# Tuning a minibinder against a nucleotidyl transferase domain

The target is a polymerase nucleotidyl transferase domain-containing protein from Actinomycetota, and the sequence shown may be just one domain of it.

Target: MATAAEASLTEDERRVVGRLVELMQERFGGRLRSVWLYGSRARSERPGPESDIDLLTIADPDEGTDDGLTAILLVDQAAQELGVERPLVSIKAYDPGWLESRRQIDSFFIRDVDRDKVVLYGEP

The starting binder, 65 residues long: QALRLSPEEREEFARFLRRYLEQRGLENASPDRLYRALRKLKEQFPGVEFDFYKDENGNIVFLVD

Predicted starting complex, target first:
């Protein structure tokens, strides 16, 4: 399991993100393919409590689930378990097909993510 | 569950994004300039997910969810 980004996360934020990834592995199981940190925190820009921690999750599709909502609720659980202030986390969750299509067309979003991302779990 | 835009609303928003760039002379801007401009737009429209890419002719194509 990869650790949180070294340059832009505080100690408490790294602990929450690390625990979050563990909880996601437990909850998603074999569906979970990747969790990536991207955006300004991955680029070591303007670190701070007002800047969102941007996470992108790739998971196999499962009918009737809202993986983004599930992951956001796990942030609350992680912060509560650790007894630390809940950080601002923005999570997007997509399936591998979405990822492949965006890489195929070299969309601006996925190009930016792939350039800067820190792999917290799974495949790049 | 957030409801997504209708197909017509997506097309209307895509046309808005294109006009926004045209009015600012950003159609042929570098990726960095485009990123900054559209990032500010994402802050103004947080409920709308959008992305973009350049097609074979170099034209910007918007993907609106």
């Amino acid at each position: 399991m990869a650790t949180a980004a070294e340059a832009s996360l505080t100690e408490d934020e790294r602990r929450v993100v690390g625990r979050l990834v563990e909880l996601m592995q437990e909850r998603f199981g074999g569906r979970l393919r990747s969790v990536w940190l991207y955006g300004s925190r991955a680029r070591s820009e303007r670190p701070g409590p007002e800047s969102d921690i941007d996470l992108l999750t790739i998971a196999d599709p499962d009918e009737g689930t809202d993986d983004g909502l599930t992951a956001i609720l796990l942030v609350d659980q992680a912060a509560q378990e650790l007894g630390v202030e809940r950080p601002l986390v923005s999570i997007k969750a997509y399936d591998p097909g979405w990822l492949e299509s965006r890489r195929q067309i070299d969309s601006f979003f996925i190009r930016d993510v792939d350039r800067d991302k820190v792999v917290l779990y799974g495949e790049p | 569950q957030a409801l997504r835009l209708s197909p017509e609303e997506r097309e209307e928003f895509a046309r808005f994004l294109r006009r926004y760039l045209e009015q600012r002379g950003l159609e042929n801007a570098s990726p960095d300039r485009l990123y900054r401009a559209l990032r500010k737009l994402k802050e103004q429209f947080p409920g709308v997910e959008f992305d973009f890419y350049k097609d074979e002719n170099g034209n910007i194509v918007f993907l609106v969810d």

The target's site spans K92 and Y94 on a strand, helical W98, R102, I105 and F108 through R111, and loop residues D106 and S107. All structures and binding effects here are predictions from modelled interfaces, and none is measured.

Each round alters the working design, meaning the best so far.

## Round 1: P31K, E49Q, D51E

Problem: Binder P31, in helix 2, grazes target F108 and R111. Loop residue E49 forms a salt bridge with target K92. D51, on strand 1, bridges to target R102 and hydrogen-bonds to S107 and the F109 backbone. Before these replacements go on the order sheet, do they hurt predicted binding?

Solution: Yes, predicted binding suffers badly, and the working design stays. The variant cannot be placed reliably. Lost charge at 49, a longer acid at 51 or a lysine near R111 could each contribute.

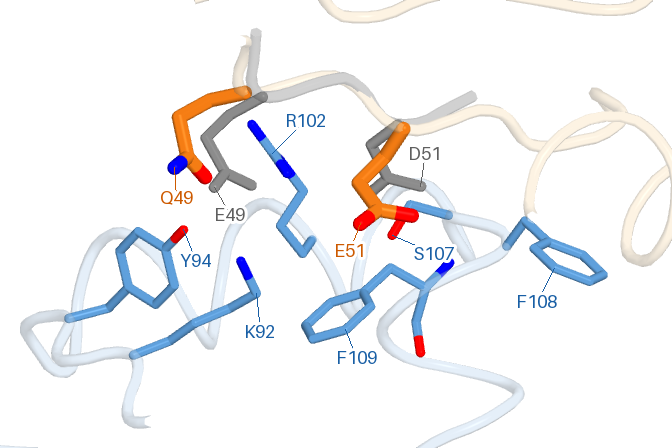
D51E and E49Q laid onto the earlier pose near target K92, R102, S107 and F109, with old side chains gray, new ones orange and target residues blue. The close-ups each come from a single predicted structure, whose polar contacts are dashed; the description keeps to bonds found in a majority of the models.

## Round 2: E49F

Problem: Binder E49 pairs with target K92. Would the E49F variant be expected to outcompete the working design?

Solution: Yes, plausibly it would, and E49F is carried forward. F49 rests against target K92, Y94 and F109. Binder D65 gains a hydrogen bond to target Y94, and binder R39 no longer sits near the like-charged target R43. Covering the aromatic rings and lysine stem with phenylalanine seems worth more than the salt bridge.

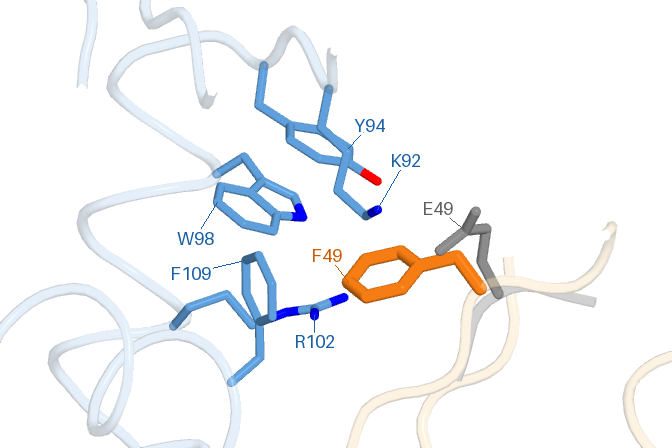
E49F beside target K92, Y94 and F109.

## Round 3: P31R, F49M, Y53H

Problem: Binder P31 touches target F108, F49 covers K92, Y94 and F109, and strand residue Y53 lies against I105 and S107. Say whether these replacements raise predicted binding.

Solution: They don't; they lower it, and are dropped. R31 keeps F108 but brings positive charge near target R111. M49 keeps the same partners, H53 retains only I105, and binder R39 again approaches target R43. Repulsion and reduced coverage are both plausible causes.

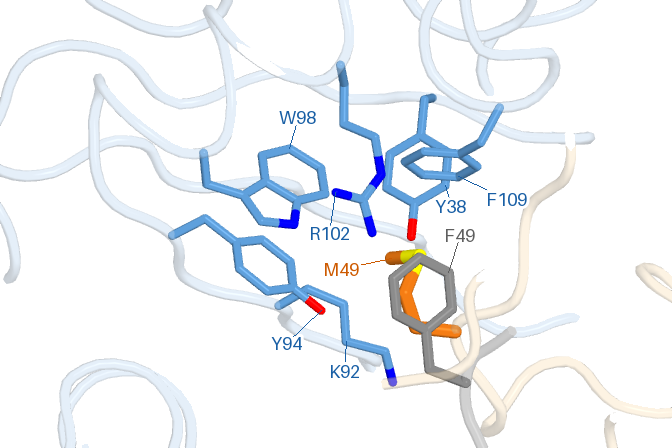
F49M beside target K92, Y94 and F109.

## Round 4: F49E, K54R

Problem: Binder F49 contacts target K92, Y94 and F109, while K54, on strand 1, has no lasting target contact. Could you advise whether this pair weakens or strengthens the modelled grip?

Solution: It weakens the modelled grip, so the working design stands. E49 regains the K92 salt bridge, but binder D65 loses its bond to target Y94 and the R39 repulsion returns. R54 gains no partner. This mirrors round 2, suggesting that losing the ring is responsible.

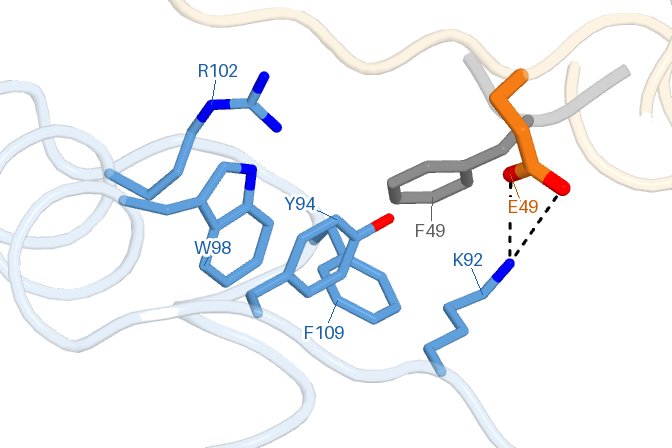
F49E beside target K92, Y94 and F109.

## Round 5: L34I, Y35H

Problem: In binder helix 2, L34 makes no regular target contact and Y35 only brushes target D112. Before ordering this pair, should we expect it to hurt binding?

Solution: No, it is predicted to help, and both replacements are kept. H35 settles against target F108, and binder D32 gains a salt bridge with target R111. I34 stays off the interface. The smaller ring may seat the helix better, though I34 could share the credit.

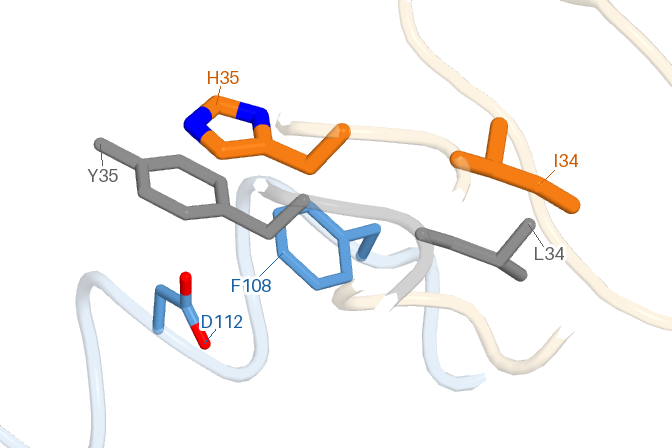
Y35H and L34I with target F108 and D112.

## Round 6: P31D, D32M, H35V, D65W

Problem: Binder P31 and H35 touch target F108, and D32 pairs with R111. Terminal D65 hydrogen-bonds to target Y94 and forms a salt bridge with R102. Would this variant outcompete the working design in the models?

Solution: No, it is predicted to lose heavily and is set aside. No dependable bound arrangement emerges. Removing acids that pair with target arginines is a likely cost, as is changing the side chains around F108.

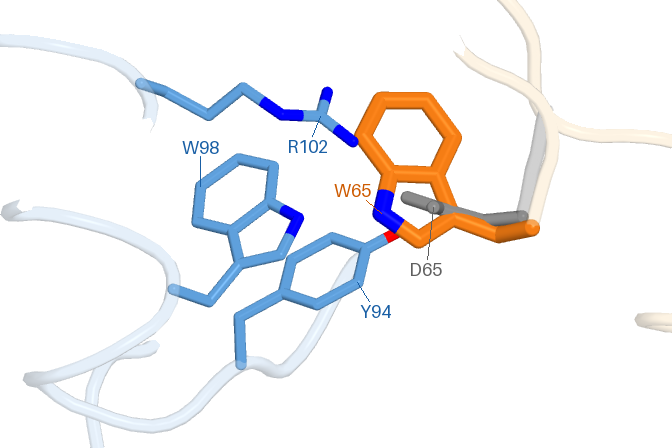
D65W laid onto the earlier pose near target Y94, W98 and R102.

## Round 7: L21V, P31L, K40P, N59E

Problem: Binder P31 touches target F108. L21 in helix 1, K40 in helix 2 and N59 in strand 2 have no consistent target partners. Say whether this set raises computed binding.

Solution: It does raise computed binding, and all four join the working design. L31 contacts F108, while the others remain off the interface. Leucine may offer that ring a better greasy surface, but the contact partners are unchanged and no replacement is tested alone.

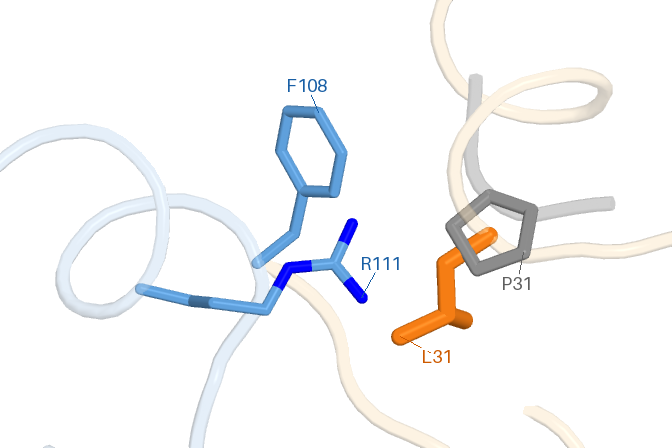
P31L beside target F108 and R111.

## Round 8: R15A, F16Y, Y53T

Problem: Binder R15 and F16, in helix 1, lack steady target contacts, while Y53 lies against target I105 and S107. Do these replacements weaken or strengthen the predicted grip?

Solution: They weaken the predicted grip greatly and are discarded. T53 hydrogen-bonds to the target I105 backbone, and binder F49 additionally reaches target W98. A15 and Y16 gain no partners. The new bond may be poor compensation for tyrosine's broad surface, although the helix changes could also matter.

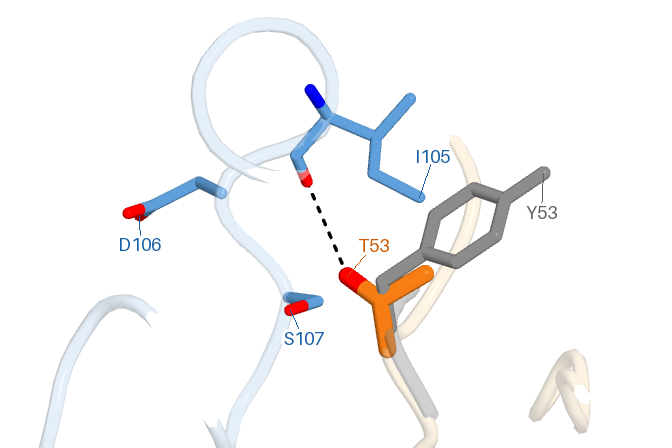
Y53T beside target I105, D106 and S107.

## Round 9: R18S, Y53T

Problem: Binder R18, in helix 1, has no regular target partner, and Y53 contacts target I105 and S107. Before this goes on the order sheet, does it hurt modelled binding?

Solution: Yes, modelled binding suffers severely, leaving the working design unchanged. The variant finds no trustworthy placement. Y53T, shared with round 8, is the natural suspect.

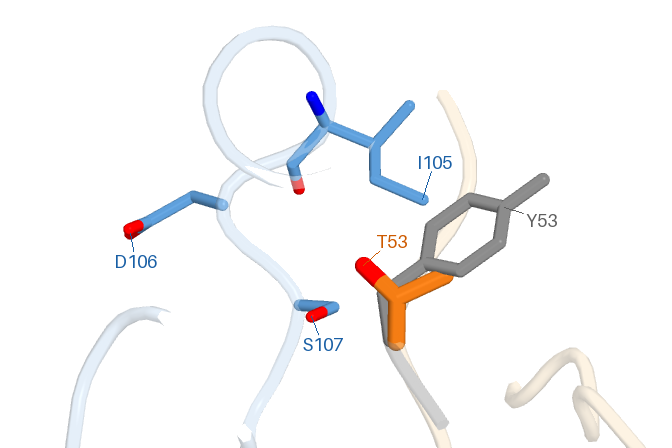
Y53T laid onto the earlier pose near target I105, D106 and S107.

## Round 10: F49N, Y53S, D65F

Problem: Binder F49 covers target K92, Y94 and F109, Y53 meets I105 and S107, and D65 bonds with Y94 and R102. Would this variant be expected to outcompete the working design?

Solution: No, it would plausibly lose by a wide margin, and it is dropped. Its position on the target is uncertain. Two rings become small polar groups and an acid disappears, so several losses probably combine.

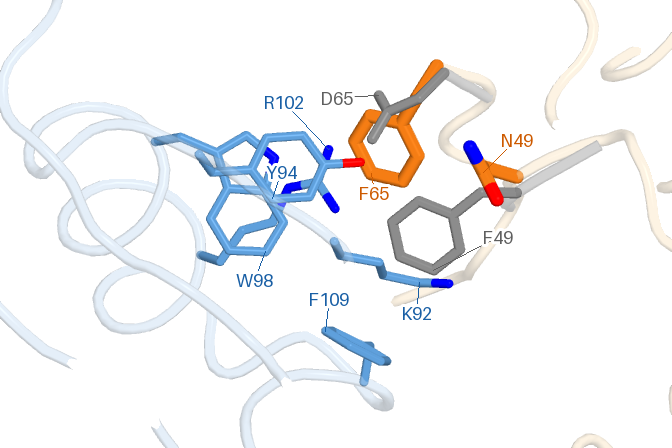
F49N and D65F laid onto the earlier pose near target K92, Y94, R102 and F109.

## Round 11: L41V

Problem: Binder L41, in helix 2, makes no lasting contact with the target. Say whether L41V raises predicted binding.

Solution: It doesn't; it lowers predicted binding sharply, so L41 stays. No reliable complex is obtained, and target contacts don't explain why. Valine is shorter and less suited to helices, so it may disturb the binder's own fold.

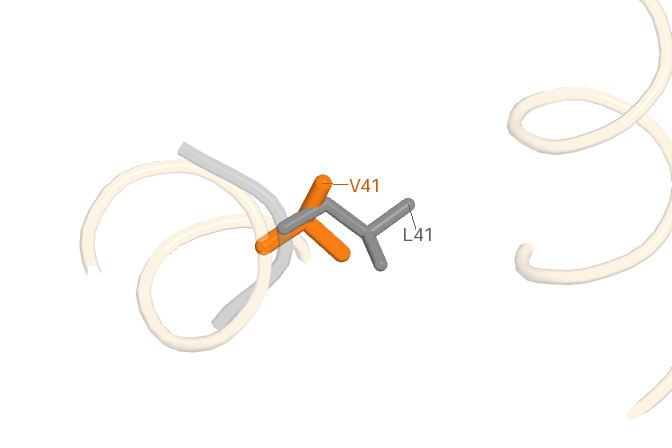
L41V, with no target residue close enough to draw.

## Round 12: R10K, R15A, K54R

Problem: Binder R10 and R15, in helix 1, and K54, on strand 1, all lack steady target partners. Could you advise whether these replacements weaken or strengthen the computed grip?

Solution: They strengthen the computed grip and are carried forward. None contacts the target steadily, but binder D65 gains a hydrogen bond to target W98, while Y53 loses touch with S107. The effect seems indirect. R15A and K54R both appeared in losing variants, a reminder that a group's outcome need not describe each member.

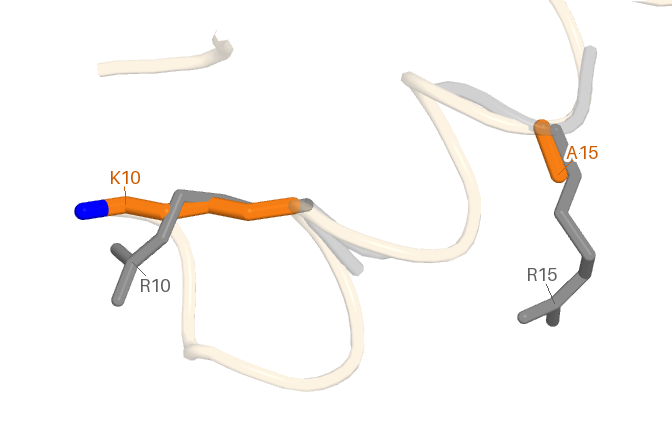
R10K and R15A, with no target residue close enough to draw.

## Round 13: F49V, D51E, F52V, D65S

Problem: Binder F49 covers target K92, Y94 and F109. D51 bonds with R102, S107 and the F108 and F109 backbone. F52 lies against F108 and pairs with its backbone, and D65 engages Y94, W98 and R102. Before ordering these replacements, should we expect them to hurt binding?

Solution: Yes, predicted binding suffers greatly, and none is kept. The models settle on no credible arrangement. Smaller side chains at 49 and 52 and altered polar contacts at 51 and 65 could all contribute.

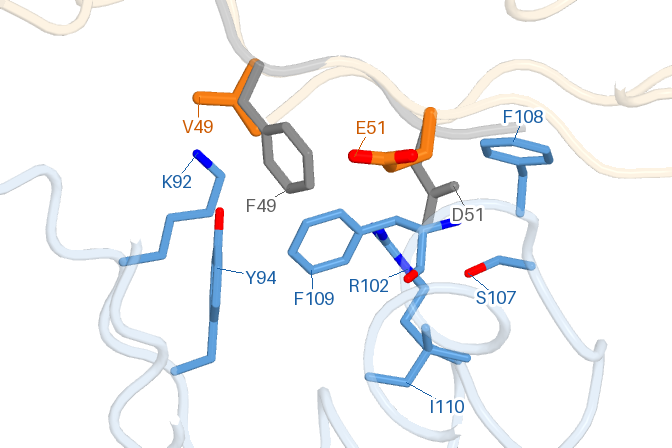
D51E and F49V laid onto the earlier pose near target K92, Y94, R102, S107 and F109.

## Round 14: F52Y, Y53E

Problem: Binder F52 meets target F108 through both ring and backbone, and Y53 rests on I105. Would this variant outcompete the working design in the models?

Solution: No, it is predicted to fall far behind and is dropped. It cannot be positioned with confidence. Glutamate probably suits nonpolar I105 poorly, and the added hydroxyl at 52 may also be costly.

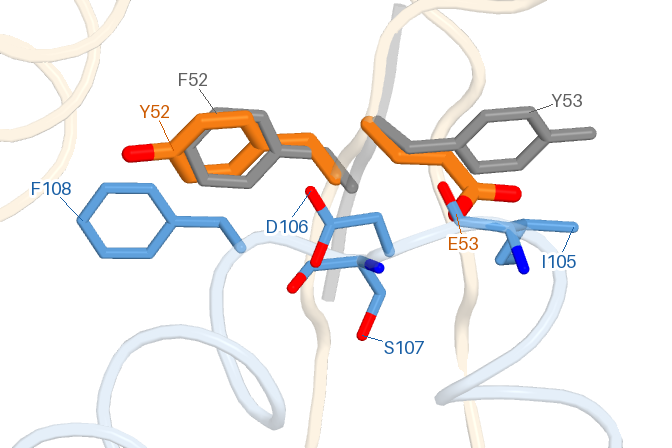
F52Y and Y53E laid onto the earlier pose near target I105, S107 and F108.

## Round 15: Y53T

Problem: Binder Y53 rests on target I105. Say whether Y53T by itself raises predicted binding.

Solution: It doesn't; predicted binding drops steeply, and Y53 stays. No convincing placement is found. This replacement alone is enough for a large loss, supporting the suspicion from rounds 8 and 9. Threonine is probably too small to cover I105.

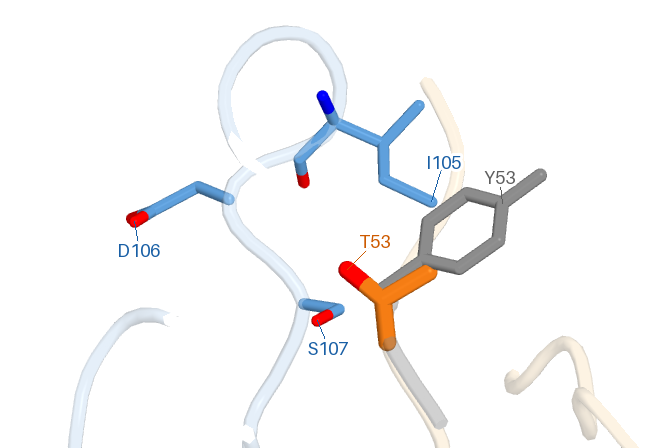
Y53T laid onto the earlier pose near target I105, D106 and S107.

## Round 16: Q23E, F49Y

Problem: Binder Q23, in helix 1, has no regular target contact, while F49 covers target K92, Y94 and F109. Does this pair weaken or strengthen the modelled grip?

Solution: It weakens the modelled grip drastically, and the working design stands. The bound arrangement is uncertain. The patch may have no room or partner for tyrosine's hydroxyl, but Q23E cannot be excluded as the cause.

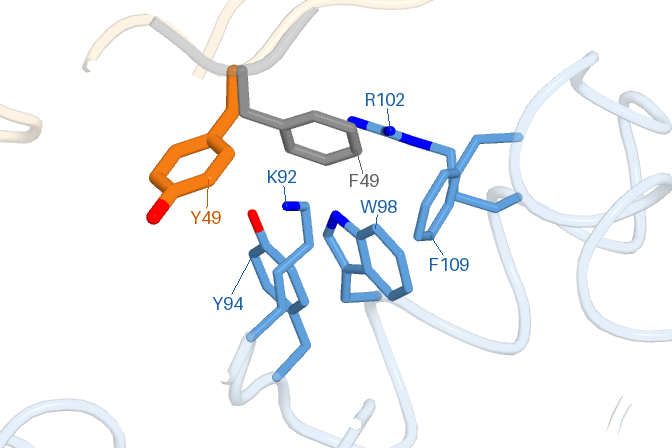
F49Y laid onto the earlier pose near target K92, Y94 and F109.

## What this target wants from a binder

The best design comes from round 12 and carries R10K, R15A, L21V, P31L, L34I, Y35H, K40P, E49F, K54R and N59E. It is predicted to bind far better than the start, with a confidently modelled interface.

Final sequence: QALRLSPEEKEEFAAFLRRYVEQRGLENASLDRIHRALRPLKEQFPGVFFDFYRDENGEIVFLVD

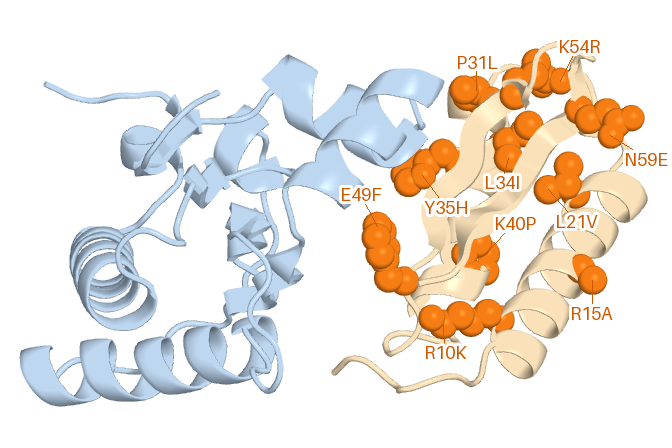
The whole final complex, with the target pale blue, the binder pale orange and side chains that differ from the start as orange spheres.

The predictions favor phenylalanine at binder position 49, against target K92, Y94 and F109, and tyrosine at 53, against I105. These have the most direct support. They also favor surrounding target F108 with binder L31, H35 and F52, whose backbone pairs with that residue.

The favored polar anchors are aspartates, although neither is changed alone. Binder D51 bonds with target S107 and the F108 and F109 backbone, and D65 with Y94 and W98. Both form salt bridges with target R102, which binder L63 also touches.

The predictions argue against threonine at 53 and valine at 41, even though 41 lies off the interface. More tentatively, they disfavor charge at 31, other substitutes at 49 or 53, lengthening D51 and removing the acid at 65.